Researcher: The target is nitrogen regulation protein NR from Fulvivirga, possibly a single domain of it.

Target sequence: MNLLNNIKIVIAEDDQFYAESLKKHIKNNLVNGDSNLSFDIRHYSSAKECLNNIEKGTDIMLLDYYLEDSSGQMPYSGTELLKIINSFCEDCKVIIISGQKDQDIAIQLFQIGIYEYIVKDEDTMVRLSATLRRAIRDKILDHYI

Starting minibinder: GIRERIEEALKEFESLINQLKAKGHKLADDFRQALEEFKEQAKEAKTLKELERILNFIEQHINIVKRFLAQ

Modelled complex:
């Protein structure tokens, strides 16, 4: 039996301070889990950096849907970026974190296969914790089936 | 100049897309659409900054397709 003991999480977020708060929240809320799970958390601050470095073994991705480059431009549409990520990493649980409340976009992204869509607001970190616990449980379940 | 560099990049991108298509990669047609959009953006661009942005985006796409072809 191959044990799943290391969860690889990628954060794709152009705001460095927000990315650090996501990392801190994940560490504070997942470290006291019930298993021998360890977490490898990597942060990429642009779509270019993310796409140059993403690996097939990534388990969970936190993706800002409006990921801008240093000039404030988006070199990839949100659906293009997601399709590219899914082609590199078919088993990755992709969680979108977005400052926009757009039902039509969320529907499109679920049709492409995202795991969850979280709006950036005062409750984001609570919803993120619940979503991550579910995603990790599902990764563990998928690993042993 | 910059427009010549863009034309060279567009030719390289198209060649790589053709290779991706020949391998049956599911994103080949998506990249073809991106190629056509870059051609239109280059026609409409009026400033050096716009042209430099377009070139940068084409080069980023070239690198992605190269990664897929290397798999």
């Amino acid at each position: 039996m191959n044990l799943l003991n290391n969860i690889k999480i990628v954060i794709a977020e152009d705001d460095q301070f927000y990315a650090e708060s996501l990392k801190k929240h994940i560490k504070n809320n997942l470290v006291n889990g019930d298993s021998n799970l360890s977490f490898d958390i990597r942060h990429y601050s642009s779509a270019k950096e993310c796409l140059n470095n993403i690996e097939k073994g990534t388990d969970i991705m936190l993706l800002d849907y409006y990921l801008e480059d240093s000039s404030g431009q988006m070199p990839y549409s949100g659906t293009e970026l997601l399709k590219i990520i899914n082609s590199f990493c078919e088993d990755c649980k992709v969680i979108i974190i977005s400052g926009q409340k757009d039902q039509d976009i969320a529907i499109q992204l679920f049709q492409i296969g995202i795991y969850e869509y979280i709006v950036k607001d005062e409750d984001t970190m609570v919803r993120l914790s619940a979503t991550l616990r579910r995603a990790i449980r599902d990764k563990i379940l998928d690993h042993y089936i | 100049g910059i427009r010549e560099r863009i034309e060279e990049a567009l030719k390289e991108f198209e060649s790589l897309i053709n290779q991706l298509k020949a391998k049956g990669h599911k994103l080949a047609d998506d990249f073809r659409q991106a190629l056509e959009e870059f051609k239109e953006q280059a026609k409409e661009a009026k400033t050096l900054k716009e042209l430099e942005r377009i070139l940068n985006f084409i080069e980023q796409h070239i690198n992605i397709v190269k990664r897929f072809l290397a798999q």

Modeller: All structures and binding changes here come from a model's prediction of each interface, not from measurement.

Researcher: Does the binder variant with F31->I and R53->E retain less affinity than the starting design?

Modeller: Yes, far less is predicted, and the model cannot place it reliably. F31, in the binder's second helix, rests on target I84, and R53, in the third, on target Q73. Losing the ring or reversing the charge could be responsible, so the starting design remains the current lead.

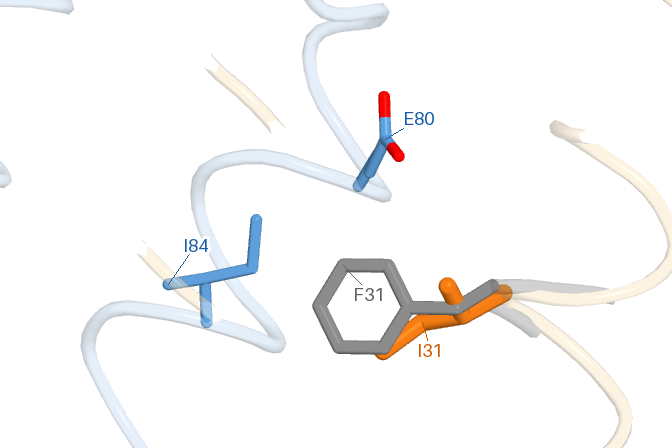
F31->I near target E80 and I84, with the old side chain gray, the new one orange and target residues blue. Here and below, any dashes link polar atoms that lie close in one sampled model; the discussion ignores those that don't recur across predictions.

Researcher: Evaluate the effect of L27->S and D30->I on affinity.

Modeller: Predicted affinity drops sharply, with no dependable pose. In the second helix, L27 lies against target K83 and I84, and D30 forms a salt bridge with K83. Serine gives up hydrophobic bulk and isoleucine gives up the charge, so both swaps may hurt.

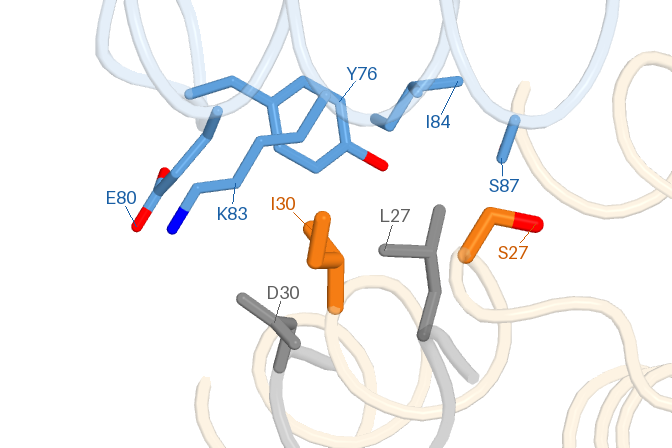
L27->S and D30->I near target K83 and I84.

Researcher: Say whether F57->W with R67->E raises binding.

Modeller: It doesn't; it lowers predicted binding, and the binder docks differently. In the lead's third helix, F57 covers target P75, while R67 hydrogen-bonds to the backbone of target L51, N52 and I54. In the variant, W57 meets target L4, N5, I7 and I140, and E67 pairs with target R137. Glutamate cannot donate those backbone hydrogen bonds, which may explain the move.

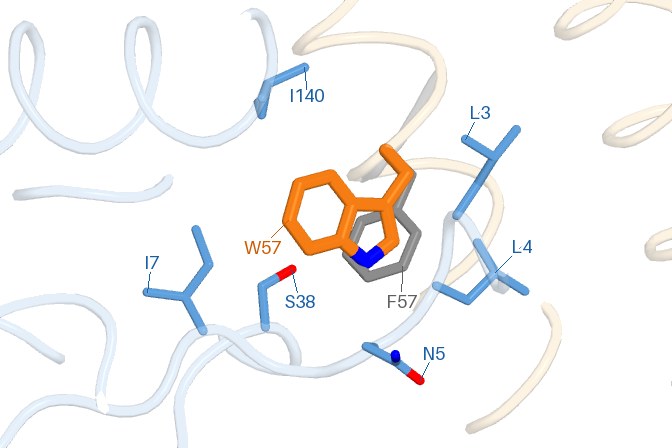
F57->W with target L4, N5, I7 and I140.

Researcher: Does the variant with H61->M and N63->Q, both in the third helix, retain less affinity than the current lead?

Modeller: Yes, it is predicted to retain much less, and its placement is uncertain. H61 touches target Y76 and hydrogen-bonds to target E80, a bond methionine cannot supply. N63 only grazes target N52, so I suspect position 61, though the swaps aren't separated.

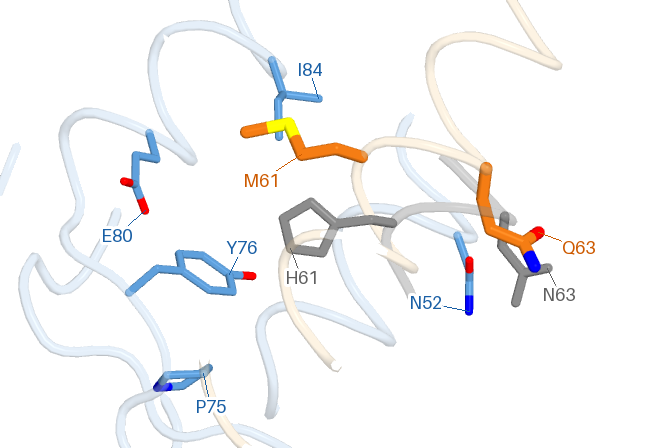
H61->M and N63->Q near target N52, Y76 and E80.

Researcher: Evaluate A34->I together with F68->L.

Modeller: There is no discernible effect on predicted affinity, so neither is kept. In the second helix, I34 reaches target E80, which alanine hardly does. In the third, F68 spans target I84, S87 and F88, whereas leucine keeps only F88. Binder Q71, in the terminal loop, gains a hydrogen bond to the target's S87 backbone, so gains and losses may cancel.

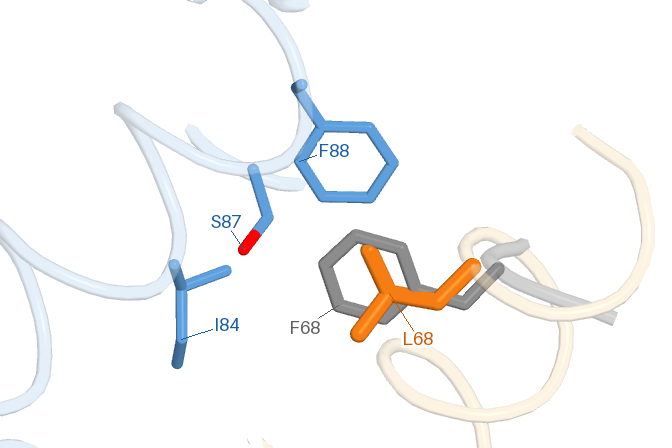
F68->L beside target I84, S87 and F88.

Researcher: Say whether R53->N with R67->V raises binding.

Modeller: It doesn't; computed binding falls steeply, and no trustworthy complex emerges. Asparagine may be too short to reach target Q73. Valine's side chain can neither bond to the target backbone around N52 nor readily copy arginine's reach across target F88.

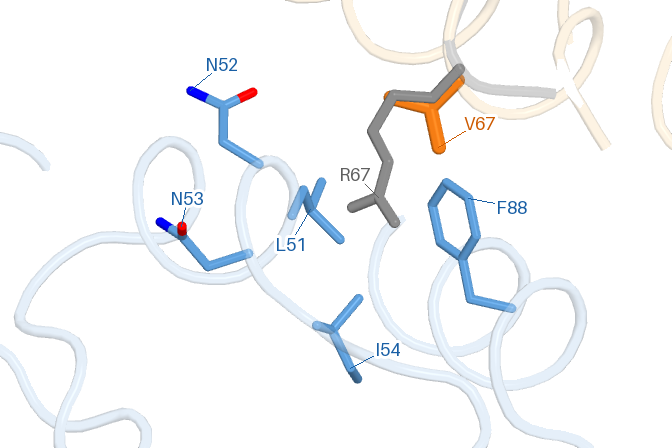
R67->V near target L51, N52, I54 and F88.

Researcher: Does the F31->L and N63->L variant retain less affinity?

Modeller: Yes, far less in the prediction, with the pose unresolved. Since N63 scarcely meets the target, the likelier cause is removing F31's ring from target I84. The ring might also brace the binder's helices, but this pair cannot establish that.

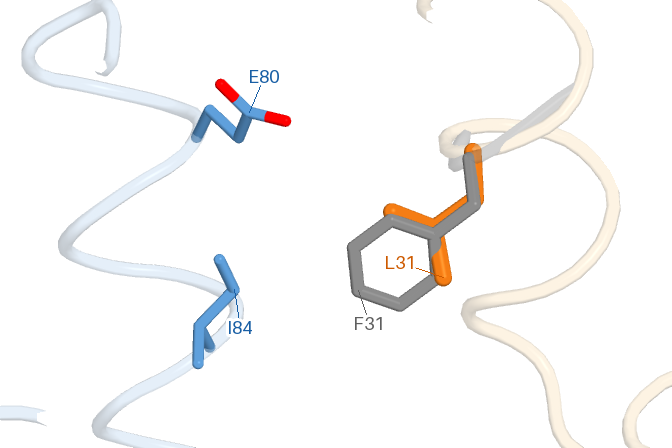
F31->L near target E80 and I84.

Researcher: Evaluate the effect of A34->R and I64->V.

Modeller: Predicted affinity increases, and this becomes the current lead. Where alanine only brushes target E80, R34 forms a salt bridge with it and hydrogen-bonds to the backbone of target P75. V64, in the third helix, keeps isoleucine's hydrophobic contacts with target L51, Y76 and I84, and binder F57 gains target Q73. The new polar bonds are a plausible cause, though the smaller valine may help too.

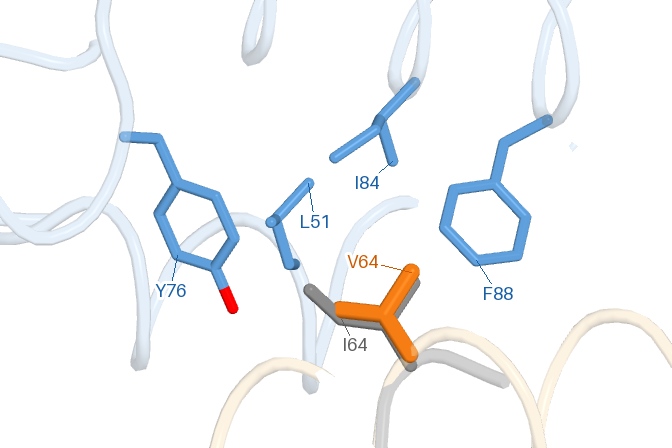
I64->V among target L51, Y76, I84 and F88.

Researcher: Say whether Q60->M with F68->L raises binding.

Modeller: It doesn't; modelled binding goes down. M60, in the third helix, preserves glutamine's contacts with target K48, P75 and Y76, including a backbone hydrogen bond. L68 again gives up target I84 and S87. Binder R53 and Q71 gain hydrogen bonds, while F57 loses target Q73 and H61 packs less against target E80. These mixed changes don't clearly explain the decline.

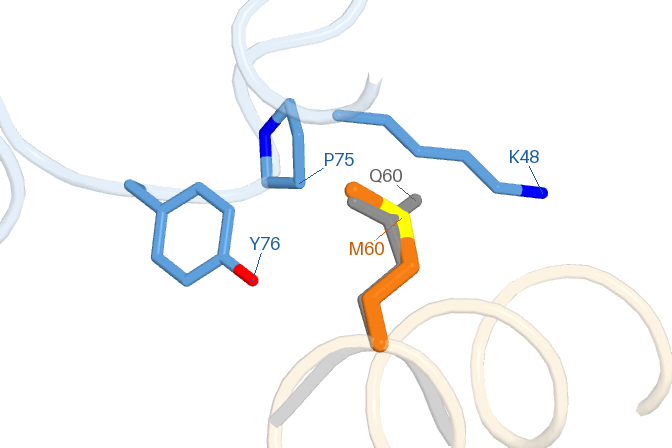
Q60->M beside target K48, P75 and Y76.

Researcher: Does F68->L alone retain less affinity than the current lead?

Modeller: No, it is predicted to hold more, and it joins R34 and V64 in the lead. Leucine keeps target F88, and binder Q71 again bonds to the target's S87 backbone, perhaps because the smaller side chain lets it approach. This points to Q60->M as the liability in the previous variant. The flat result alongside A34->I suggests that leucine's benefit depends on the other residues present.

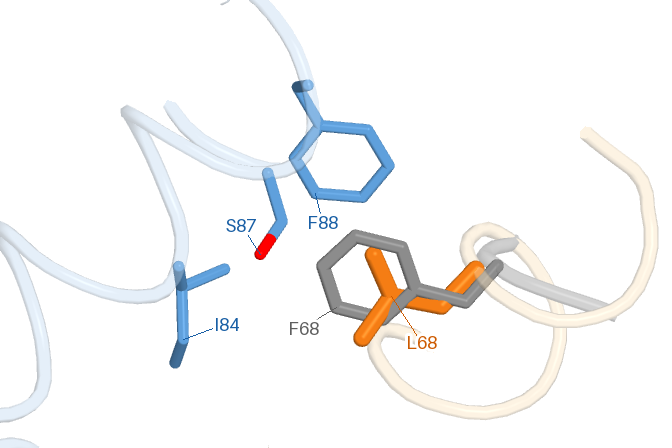
F68->L with target I84, S87 and F88.

Researcher: Evaluate D30->Q combined with F57->I.

Modeller: Expected affinity decreases. Neutral Q30 touches target E80 but forfeits the salt bridge to target K83. F57 spreads over the target loop at Q73, M74 and P75, whereas isoleucine reaches only P75. Binder Q60 and V64 also lose some packing. Both the charge and the broad ring may matter.

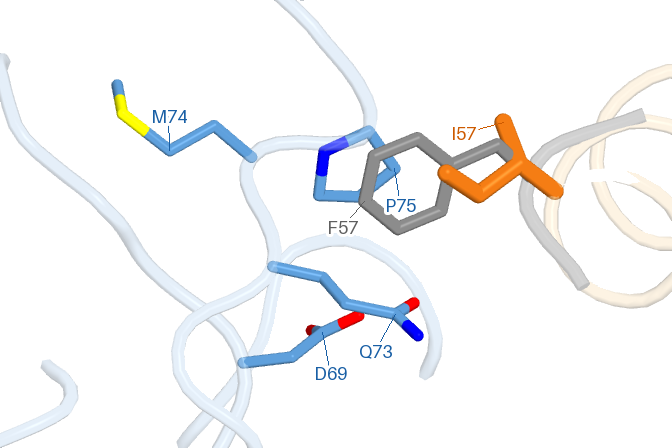
F57->I beside target Q73, M74 and P75.

Researcher: Say whether R53->N with V64->Y raises binding.

Modeller: It doesn't; it greatly lowers predicted binding and leaves the docking in doubt. V64 nestles among target L51, Y76 and I84, where tyrosine is probably too bulky. Shortening R53 may also cost its contact with target Q73.

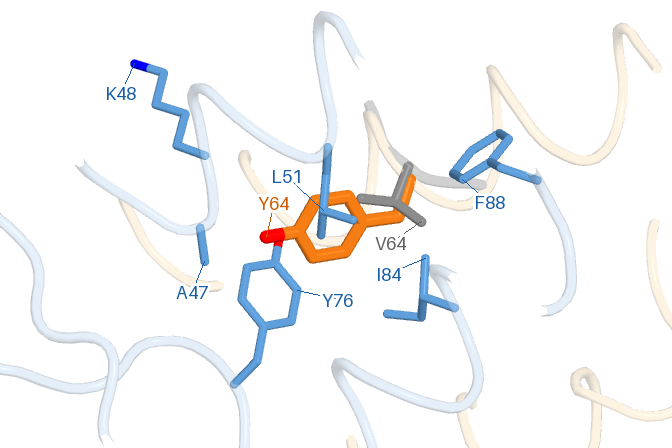
V64->Y amid target L51, Y76, I84 and F88.

Researcher: Does the Q60->D variant retain less affinity?

Modeller: Yes, the model predicts less. Aspartate gains a salt bridge with target K48, but loses the contact with target P75 and the backbone hydrogen bond involving target Y76. Binder F57 also slips off target M74. An exposed charge pair apparently doesn't repay the looser fit against this loop.

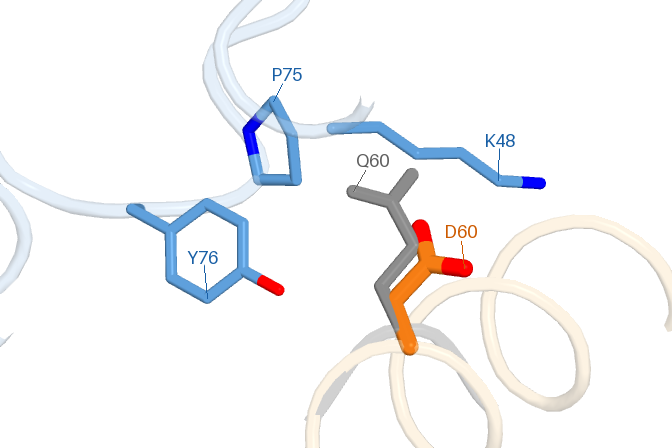
Q60->D beside target K48, P75 and Y76.

Researcher: Evaluate the effect of F31->L and H61->I.

Modeller: Predicted affinity decreases greatly, and no convincing pose is found. The variant removes both the ring on target I84 and the hydrogen-bond donor facing target E80. Each loss appears in earlier setbacks, but always with another swap, so I can't divide the blame.

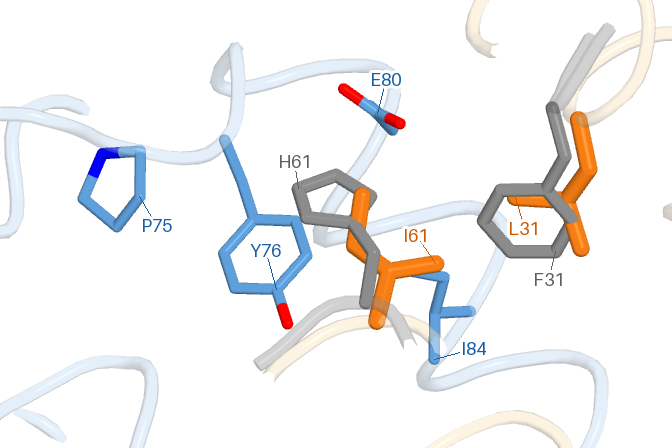
F31->L and H61->I near target Y76, E80 and I84.

Researcher: Say whether L27->R raises binding.

Modeller: It doesn't; this swap alone sharply lowers computed binding, and the model cannot settle on a placement. Arginine would bring positive charge beside target K83 and replace leucine's greasy contact with target I84. The position seems to need a nonpolar side chain.

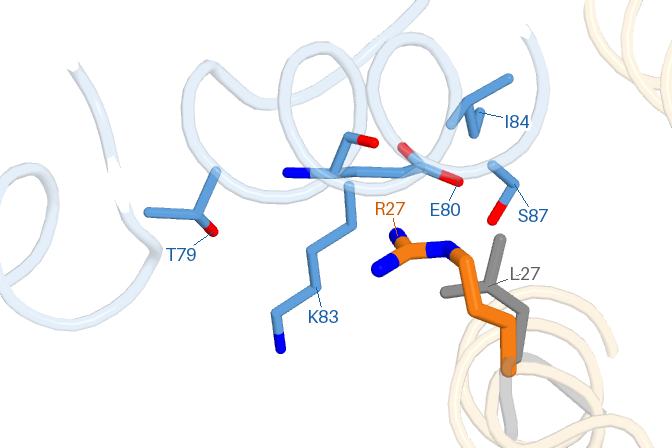
L27->R near target K83 and I84.

Researcher: Does the variant with R67->Y and L68->P retain less affinity than the current lead?

Modeller: Yes, much less is expected, with no reliable binding geometry. Tyrosine cannot reproduce arginine's fan of hydrogen bonds to the backbone of target L51, N52 and I54. Proline probably distorts the helix where L68 meets target F88.

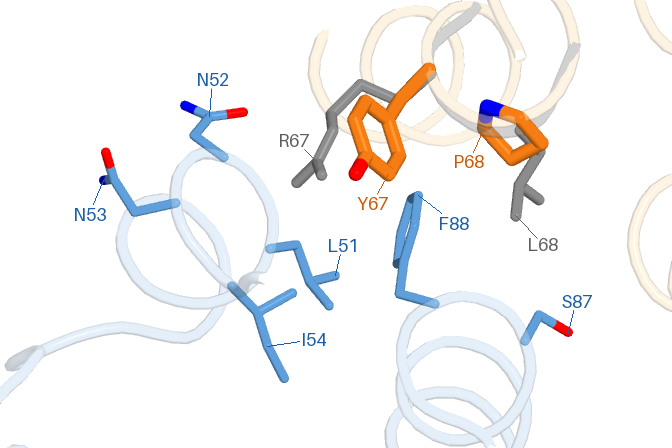
R67->Y and L68->P near target L51, N52, I54 and F88.

Researcher: Evaluate F57->W together with H61->R.

Modeller: Predicted affinity increases, and both swaps enter the current lead. W57 covers target Q73, M74 and P75, as phenylalanine does, with a larger ring. R61 keeps histidine's contact with target Y76, turns the hydrogen bond with target E80 into a salt bridge, and bonds to the target's P75 backbone in place of binder R34. Binder Q60 and V64 lose a little packing. Either swap could drive the gain, but tryptophan evidently fits here, making R67->E the likelier cause of the earlier change in docking.

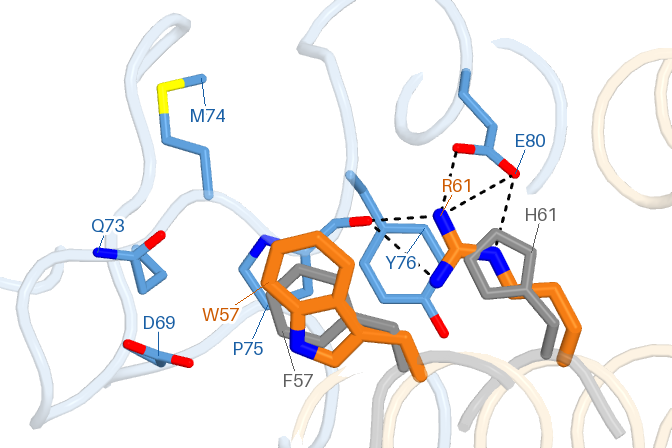
F57->W and H61->R with target Q73, M74, P75, Y76 and E80.

Researcher: Say whether L27->Y with Q60->W raises binding.

Modeller: It doesn't; predicted binding falls a long way. Y27 keeps target K83 but loses I84. W60 adds target A47 and P75, yet gives up glutamine's hydrogen bond to target Y76. Although binder H25 gains a bond to target S87, W57 loses target Q73 and M74, and V64 loses target L51. The bigger rings may prop the interface open.

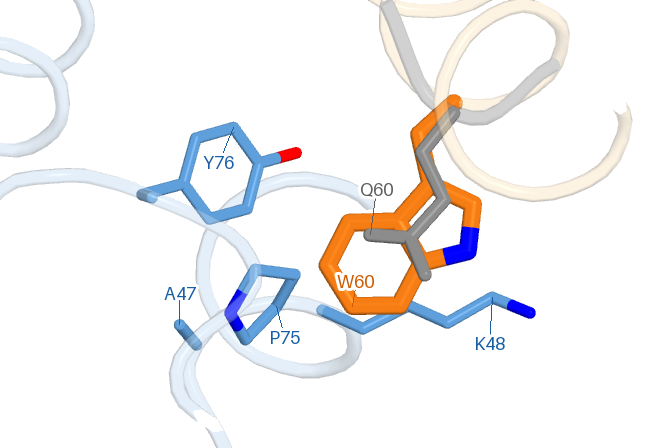
Q60->W beside target A47, K48, P75 and Y76.

Researcher: Does the Q60->H and R67->D variant retain less affinity?

Modeller: Yes, far less is predicted, and its position on the target is unclear. Histidine may not match glutamine's bond to target Y76. Aspartate puts a short, negative side chain opposite target backbone carbonyls that suit arginine. Either could contribute.

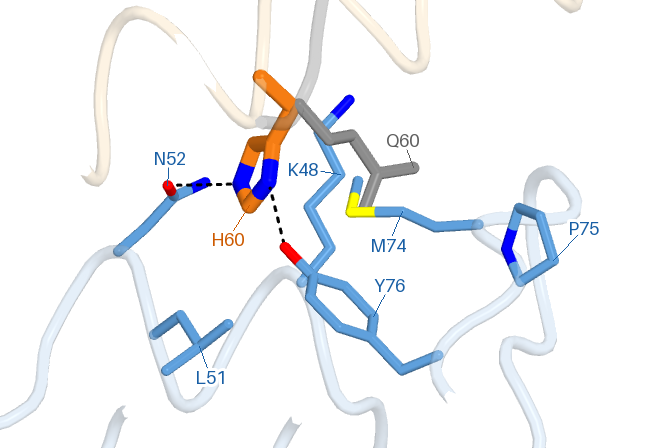
Q60->H near target K48, P75 and Y76.

Researcher: Which design is best overall?

Modeller: The one carrying A34->R, F57->W, H61->R, I64->V and F68->L. It is predicted to bind far better than the start, with a confidently modelled interface.

Final sequence: GIRERIEEALKEFESLINQLKAKGHKLADDFRQRLEEFKEQAKEAKTLKELERILNWIEQRINVVKRLLAQ

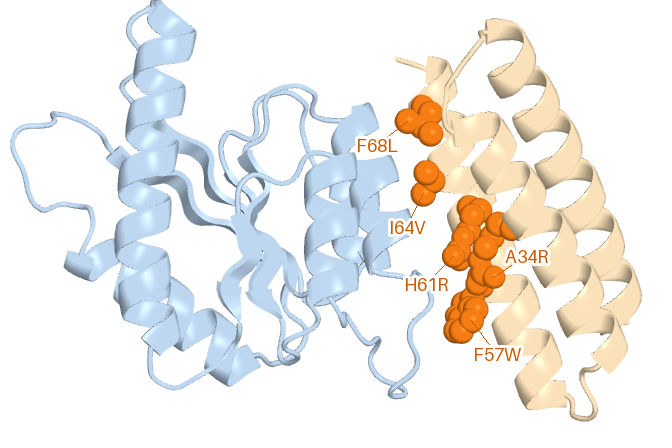
The final complex, with the target pale blue, the binder pale orange and side chains that differ from the start as orange spheres.

Researcher: What does this target want from a binder?

Modeller: The predictions favor hydrophobic cover for target L51, I84 and F88, from binder L27, F31, a compact V64 and L68, with a broad aromatic at 57 over the target's Q73 to P75 loop. Around these, they favor binder R34 and R61 facing target E80, D30 facing target K83, and R53 against target Q73. Binder Q60 bonds to target Y76, while R67 and Q71 grip the target backbone near N52 and at S87.

They argue against arginine at binder position 27 and aspartate or methionine at 60. With less certainty, because the swaps come in pairs, they also discourage losing F31 or R67, nonpolar residues at 61, bulky rings at 27, 60 or 64, and proline in the third helix.